Mutations in a nanobody modelled against an Hpt domain-containing protein from Desulfobacca acetoxidans

Target sequence: MDIEAMARELGLERDEFLEILALFLEAGWQDLTALETEFRRGAFEAAAAAAHSLKGAALNLGLQDIASQARQLEQAAKNASLEGVAGRLTSLGEQLRHLGRLAEIQQST

Starting nanobody, numbered sequentially along the chain: QVQLQESGGGLVQAGGSLRLSCAASGNILSDYLSGWYRQAPGKEREFVAAINVDDNTYYADSVKGRFTISRDNAKNTVYLQMNSLKPEDTAVYYCASDLGAYWGQGTQVTVSS

Predicted complex (target, then binder):
Amino acid sequence: MDIEAMARELGLERDEFLEILALFLEAGWQDLTALETEFRRGAFEAAAAAAHSLKGAALNLGLQDIASQARQLEQAAKNASLEGVAGRLTSLGEQLRHLGRLAEIQQST
Amino acid sequence: QVQLQESGGGLVQAGGSLRLSCAASGNILSDYLSGWYRQAPGKEREFVAAINVDDNTYYADSVKGRFTISRDNAKNTVYLQMNSLKPEDTAVYYCASDLGAYWGQGTQVTVSS
Repeated sequence: MDIEAMARELGLERDEFLEILALFLEAGWQDLTALETEFRRGAFEAAAAAAHSLKGAALNLGLQDIASQARQLEQAAKNASLEGVAGRLTSLGEQLRHLGRLAEIQQST
Repeated sequence: QVQLQESGGGLVQAGGSLRLSCAASGNILSDYLSGWYRQAPGKEREFVAAINVDDNTYYADSVKGRFTISRDNAKNTVYLQMNSLKPEDTAVYYCASDLGAYWGQGTQVTVSS
């Protein structure tokens, strides 16, 4: 994952992209927290809404792997299915943490 | 310690009925999506029925109209009423909650023809 390449694909300067990425990470953690809470409760409409929001935000930044995981969670919620849900939630958390570390390193240089 | 414990399994003739119970310690069944899964020999475990915190219920297509899930929060217990049983329903039935954080040890249901 290369911050400069991602910024170029969006037509942004590196610092502009990092600012948008920081906003994405803040909202993305809120969506992930909602996903975890609402799936644990079986509140599938709310879970689907949070997944949809995360998917859309990830697609806008070209974060295809995160968008794919969010899409699968949205579909699981619409089908009232828990298959693979816990593993995908864990994977999304790891991906958001990884992006957060990349953003911090780039700002320090 | 056992967090979820199933009971009520057994041998029944096709067309018969059984009622499974899942007793929990604490508020596990009232705080989380809870339900039943089953596993026949040599097959993967499959979803049967679930009840969420708002008492909305969900069923696999293979059991709709025959099985009913319910919950008694005062007794910390979830039930599965199984009617019109078929030999295909033969399996070990498991109670589960909280995205699979809690599982019972299972109860055998055998439906003879």

All structures and binding outcomes described here come from computation, not from experiment.

Mutant 1. L33V (CDR1) with Y58W (CDR2), applied to the starting nanobody, yields a predicted tighter binder. V33 keeps the leucine's backbone hydrogen bond to target R40 and its packing against target G42, F44 and L82. W58 covers target F44 and A80 as the tyrosine did, with a broader ring. In the framework, Y37 gains contact with target S81 and a hydrogen bond to the target L82 backbone, and R45 gains a salt bridge to target E83. These additions may outweigh the lost links from Y32 to target R40 (a hydrogen bond) and from L99 to target L82. The double mutant becomes the working design.

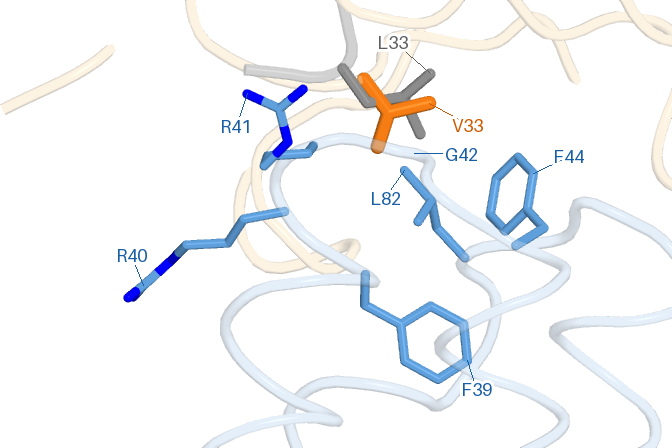
L33V near target R40, G42, F44 and L82, with the old side chain gray, the new one orange and target residues blue. The close-ups each come from a single predicted structure, whose polar contacts are dashed; some don't hold up in repeat predictions, and the text doesn't count them.

Mutant 2. Per the model, binding after L99V in CDR3 moves upward relative to the working design. The leucine lies against target F39, R40, V85, A86 and L89, with a backbone hydrogen bond to target A86. Valine retains all of this except the contact with target V85, and neighboring D98 now rests against target R40. A compact, branched side chain may let the loop settle more closely on this largely nonpolar patch. L99V is carried forward.

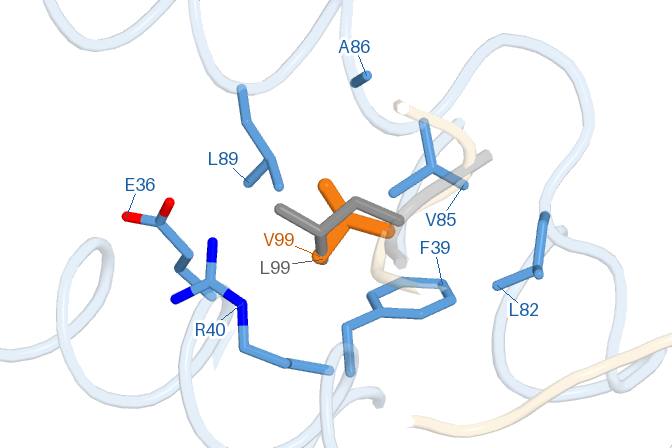
L99V with target F39, R40, V85, A86 and L89.

Mutant 3. It seems from the model that the variant with A50V and V53Y (CDR2) and S97Y (CDR3) binds far less strongly than the working design. V50 trades a slight contact with target A80 for packing against target F44, which V33 loses. Y53 keeps the backbone hydrogen bond to target R41 and also reaches target A43, while Y97 lacks even the serine's light contact with target L82. The added bulk may be hard to accommodate, but the contacts do not explain so large a drop. None of the three is kept.

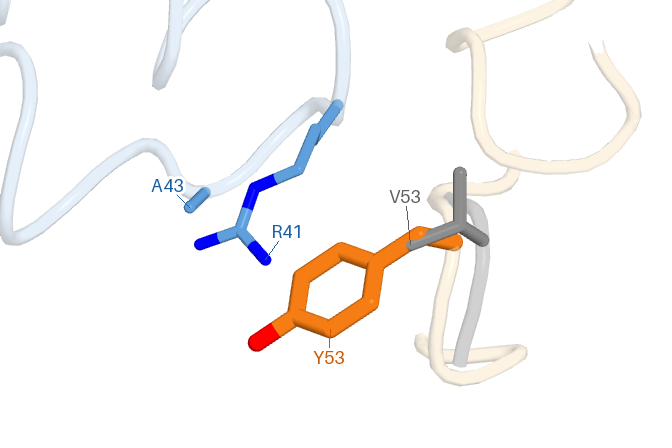
V53Y beside target R41 and A43.

Mutant 4. V33A and S34T (CDR1) with G100L (CDR3) seem to hurt predicted binding greatly. A33 holds the backbone hydrogen bond to target R40 but no longer reaches target G42, F44 or L82, suggesting that a methyl group is too small here. Position 34 makes no steady contact before or after, and L100 loses the glycine's marginal contacts with target L82 and A86. The salt bridge from D98 to target R40 also disappears. The working design is unchanged.

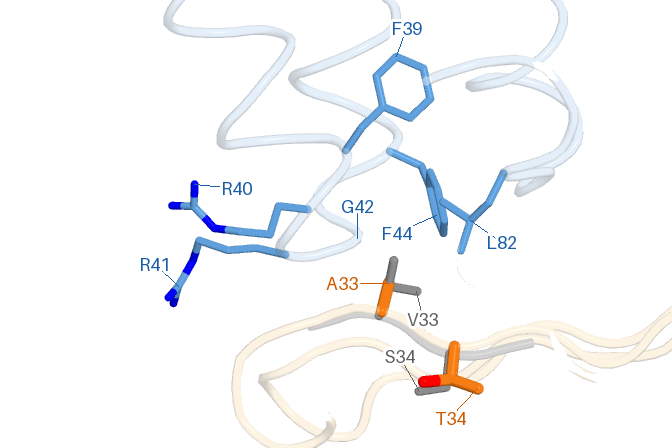
V33A and S34T near target R40, G42, F44 and L82.

Mutant 5. Y32F, V53Q and V99Y, spanning the three CDRs, yield a much looser binder in the prediction. F32 lies against target R40 just as the tyrosine does, and Y99 keeps the valine's partners while adding target V85. The clear loss is at position 53, where glutamine only grazes target R41 and the backbone hydrogen bond is gone. That loss, or strain from the large ring at 99, could be responsible. The set is discarded.

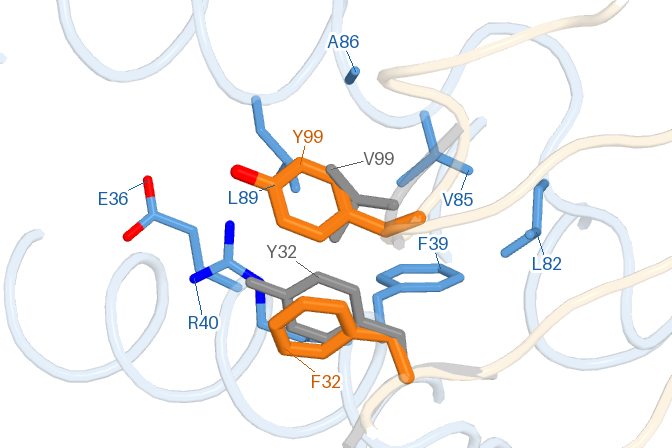
V99Y and Y32F with target F39, R40, V85, A86 and L89.

Mutant 6. Modelled binding after N56G in CDR2 moves neither up nor down to any clear degree. Neither asparagine nor glycine makes steady contact with the target, so this side chain probably contributes little. The working design retains N56.

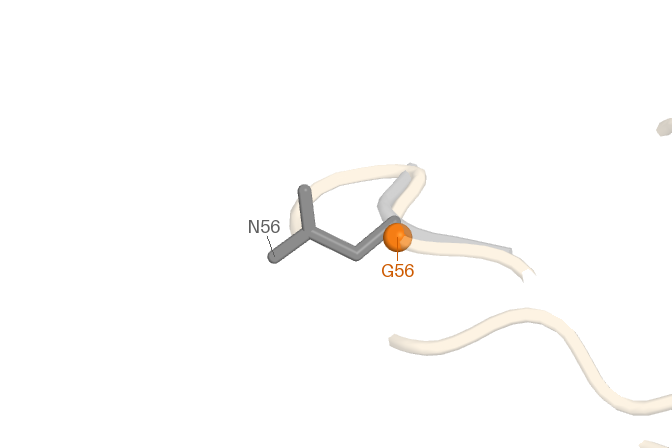
N56G, with no target residue close enough to be drawn.

Mutant 7. The variant with G100D and A101G in CDR3 appears, as computed, to bind far less strongly than the working design. D100 forms a salt bridge with target R40, where the glycine only brushed target L82 and A86, and position 101 stays at the edge of target A86. Meanwhile V99 gains target V85 but loses both its packing and its backbone hydrogen bond with target A86. The new charge pair may come at the cost of displacing the loop. Neither mutation is retained.

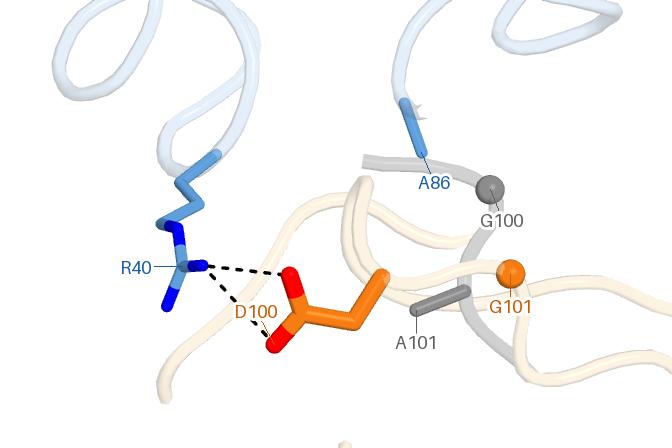
G100D and A101G near target R40 and A86, with the old binder laid onto the new pose.

Mutant 8. S97Y with G100I, both in CDR3, seems to hurt modelled binding badly. The small original residues both lie just within reach of target L82, and neither replacement touches it; I100 merely skims target A86. V99 exchanges target L89 for target V85, and Y32 regains its hydrogen bond to target R40. The large hydrophobic side chains find nothing substantial to cover and may disturb the loop instead. The working design stands.

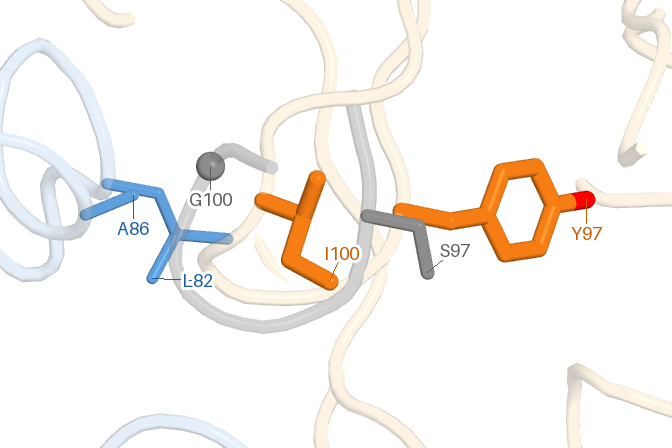
G100I and S97Y near target L82 and A86.

Mutant 9. Y32V (CDR1) with G100D and A101R (CDR3) yields a binder predicted to be tighter than the working design. V32 gives up most of the tyrosine's contact with target R40. D100 lies along target L82, E83 and G84 and hydrogen bonds to the backbone of target G84 and A86, an arrangement suited to a short carboxylate where a loop enters a helix. R101 rests on target A86 and forms a salt bridge with target E36, despite approaching the like charge of target R40. V99 gains target L82 and V85 but loses its backbone bond to target A86, and V33 leaves target F44.

The same aspartate pairs with target R40 in mutant 7, so its value appears to depend on the accompanying residues. All three mutations enter the working design.

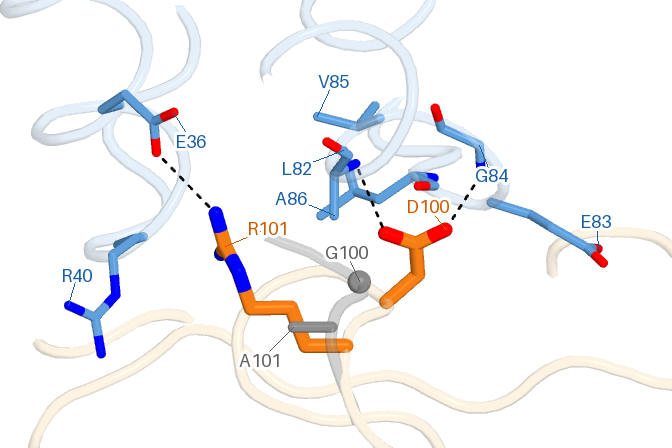
G100D and A101R with target E36, R40, L82, E83, G84 and A86.

Mutant 10. Per the model, binding after V32Y (CDR1) and D98Q (CDR3) moves sharply downward. The restored tyrosine again lies against target R40, but neutral Q98 loses the aspartate's salt bridge to that arginine and makes no steady contact. V99 also comes away from target R40. The ring apparently cannot make up for the missing charge pair, although the two mutations are not separated. Both are dropped.

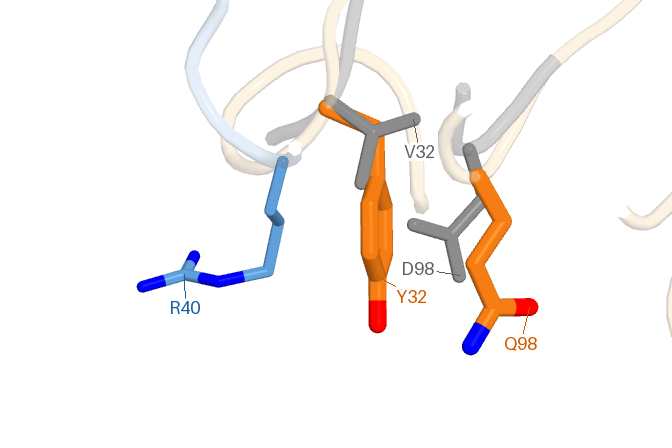
V32Y and D98Q beside target R40.

Mutant 11. It seems that the variant with V33I (CDR1) and D98R (CDR3) binds far less strongly than the working design in the prediction. The model cannot place it reliably, so its contacts are unknown. Arginine replaces the acidic partner of target R40 with a like charge, making repulsion a plausible cause. The effect of a longer side chain at 33, beside target G42 and L82, cannot be judged separately. The pair is not kept.

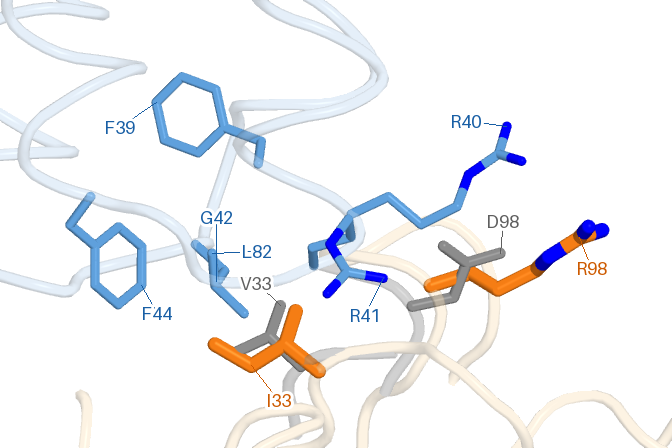
V33I and D98R near target R40, G42 and L82.

Mutant 12. V32I (CDR1) with D100F and R101A (CDR3) seems to hurt computed binding severely. Position 32 remains marginal to target R40. F100 lies against target E36 and R40, abandoning the aspartate's hydrogen bonds to target G84 and A86, while A101 loses the salt bridge to target E36. V33 recovers target F44 and V99 recovers its backbone bond to target A86, but these gains apparently do not replace the polar contacts. The working design is unchanged.

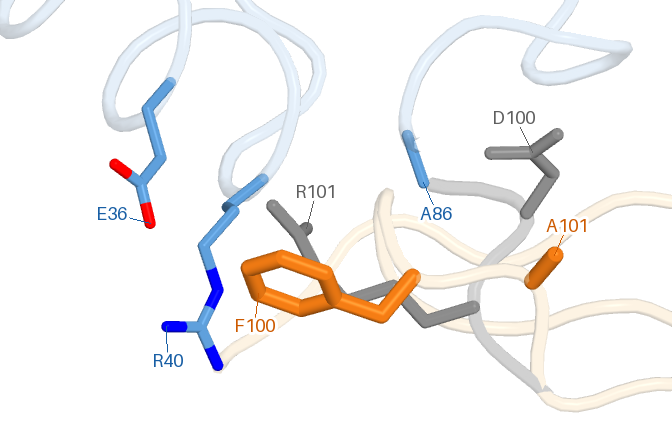
D100F and R101A near target E36, R40 and A86, with the old binder laid onto the new pose.

Mutant 13. A50L (CDR2) with D98K (CDR3) is predicted to yield a far looser binder. No dependable binding geometry emerges. As in mutant 11, a positive residue replaces the aspartate that pairs with target R40, which would be expected to repel it. Leucine may also crowd a position where alanine just reaches target A80. Neither mutation is carried forward.

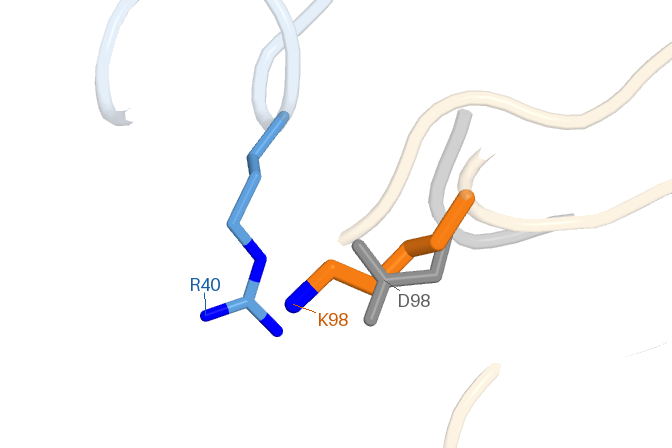
D98K near target R40, with the variant laid onto the earlier design's pose.

Mutant 14. Modelled binding after W58Y (CDR2) and V99L (CDR3), both returns to starting residues, moves downward. Y58 contacts target F44 and A80 with a smaller ring than tryptophan. L99 keeps target F39, R40 and V85 but exchanges target L82 for A86, and D54 gains a salt bridge to target R41. The decline agrees with the preference for valine in mutant 2, leaving the share of position 58 uncertain. W58 and V99 stay.

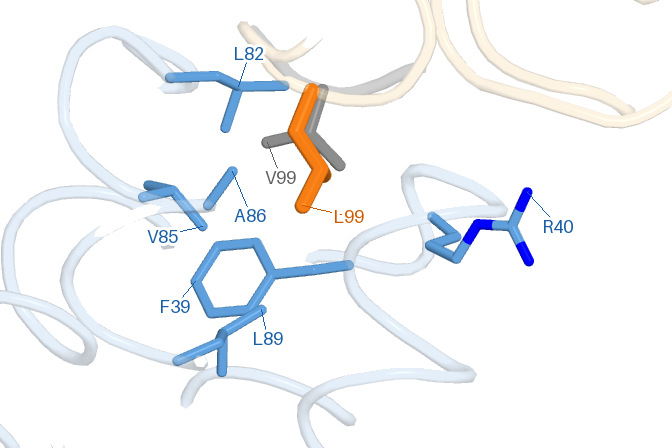
V99L with target F39, R40, L82, V85 and A86.

Mutant 15. The variant with V32P (CDR1) and V99P (CDR3) is computed to bind far less strongly than the working design. P32, like valine, scarcely meets target R40. P99 replaces firm packing against target F39, R40, L82 and V85 with only glancing contacts. Farther away, R45 loses its salt bridge to target E83 and V53 loses its hold on target R41. Proline restricts the backbone and may reshape the loops enough to unseat the binder. Both mutations are discarded.

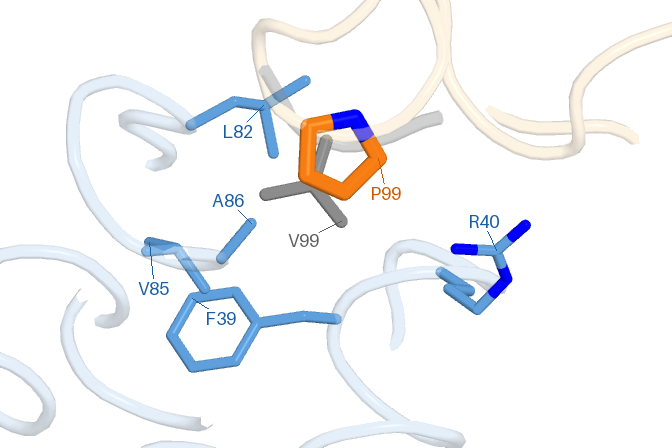
V99P with target F39, R40, L82, V85 and A86.

Mutant 16. D54N in CDR2 seems binding-neutral in the model. The aspartate only brushes target R41, and asparagine makes no steady contact. Unlike the charge at position 98, this one appears dispensable. The working design keeps D54.

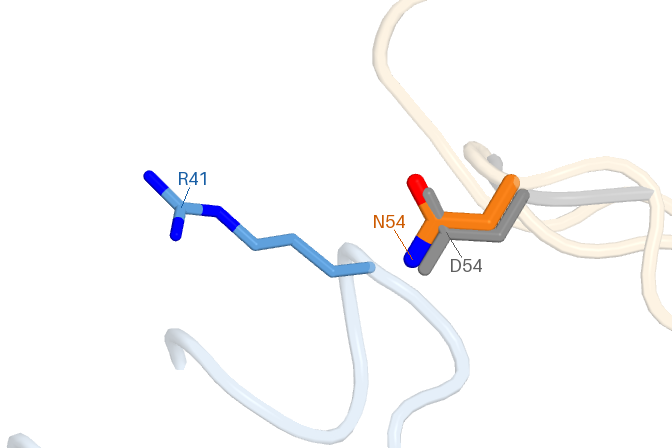
D54N beside target R41.

Mutant 17. D31E in CDR1 yields a binder predicted to be about equivalent to the working design. Both acids sit at the fringe of target R40, and the extra methylene does not bring about a salt bridge. D31 is retained.

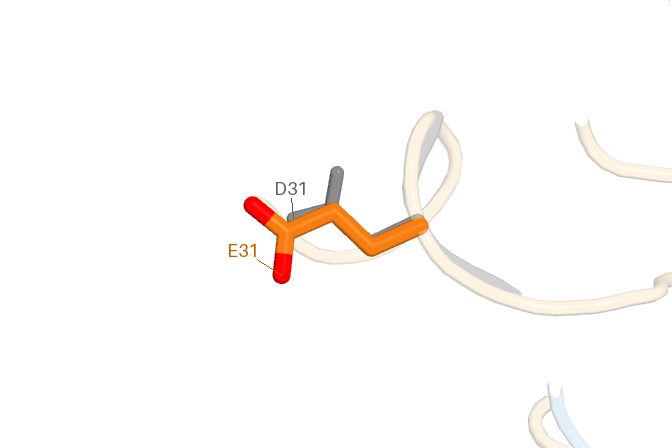
D31E, with no target residue close enough to be drawn.

Mutant 18. Per the model, binding after V32I, N52H and R101Y, one in each CDR, moves steeply downward. The complex is too uncertain for contacts to be assigned. The mutations remove the asparagine that hydrogen bonds to the target G42 backbone and the arginine that pairs with target E36, and either loss could matter. The set is not adopted.

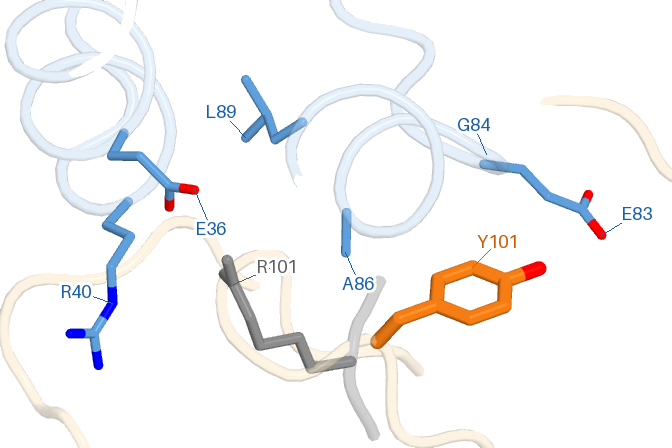
R101Y near target E36, R40 and A86, with the variant laid onto the earlier design's pose.

The best design overall is mutant 9, which differs from the start by Y32V, L33V, Y58W, L99V, G100D and A101R. It is predicted to bind far better than the starting nanobody, with a confidently modelled interface.

Final sequence: QVQLQESGGGLVQAGGSLRLSCAASGNILSDVVSGWYRQAPGKEREFVAAINVDDNTWYADSVKGRFTISRDNAKNTVYLQMNSLKPEDTAVYYCASDVDRYWGQGTQVTVSS

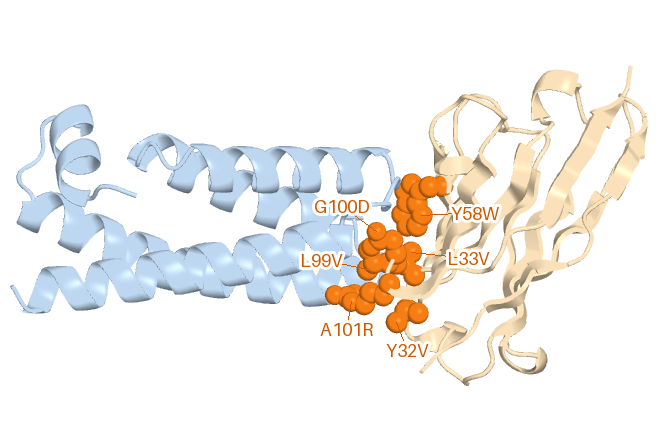
The final complex, with the target pale blue, the binder pale orange and side chains that differ from the start as orange spheres.

The predictions favor a binder that engages target R40 through an acidic side chain at 98 and the backbone at 33, with compact hydrophobic residues alongside. Valine at 99, the one gain isolated by a single mutation, covers target F39, L82 and V85, while valine at 33 meets target G42 and L82. Aspartate at 100 and arginine at 101, favored in combination with V32, engage the backbone of target G84 and A86 and the charge of target E36, respectively.

In CDR2, the favored design has N52 and V53 bonded to the backbone of target G42 and R41, and a broad aromatic at 58 over target F44 and A80. The framework also contributes: Y37 bonds to the target L82 backbone, F47 covers target A80 and S81, and R45 and W103 meet target E83. Binder positions 31, 54 and 56 tolerate the changes tried.

The predictions disfavor a neutral or positive residue at 98, alanine at 33, proline or tyrosine at 99, large hydrophobic residues at 50, 97 or 100, and loss of arginine at 101. Each of these occurs only alongside other mutations, so the individual penalties remain inferences.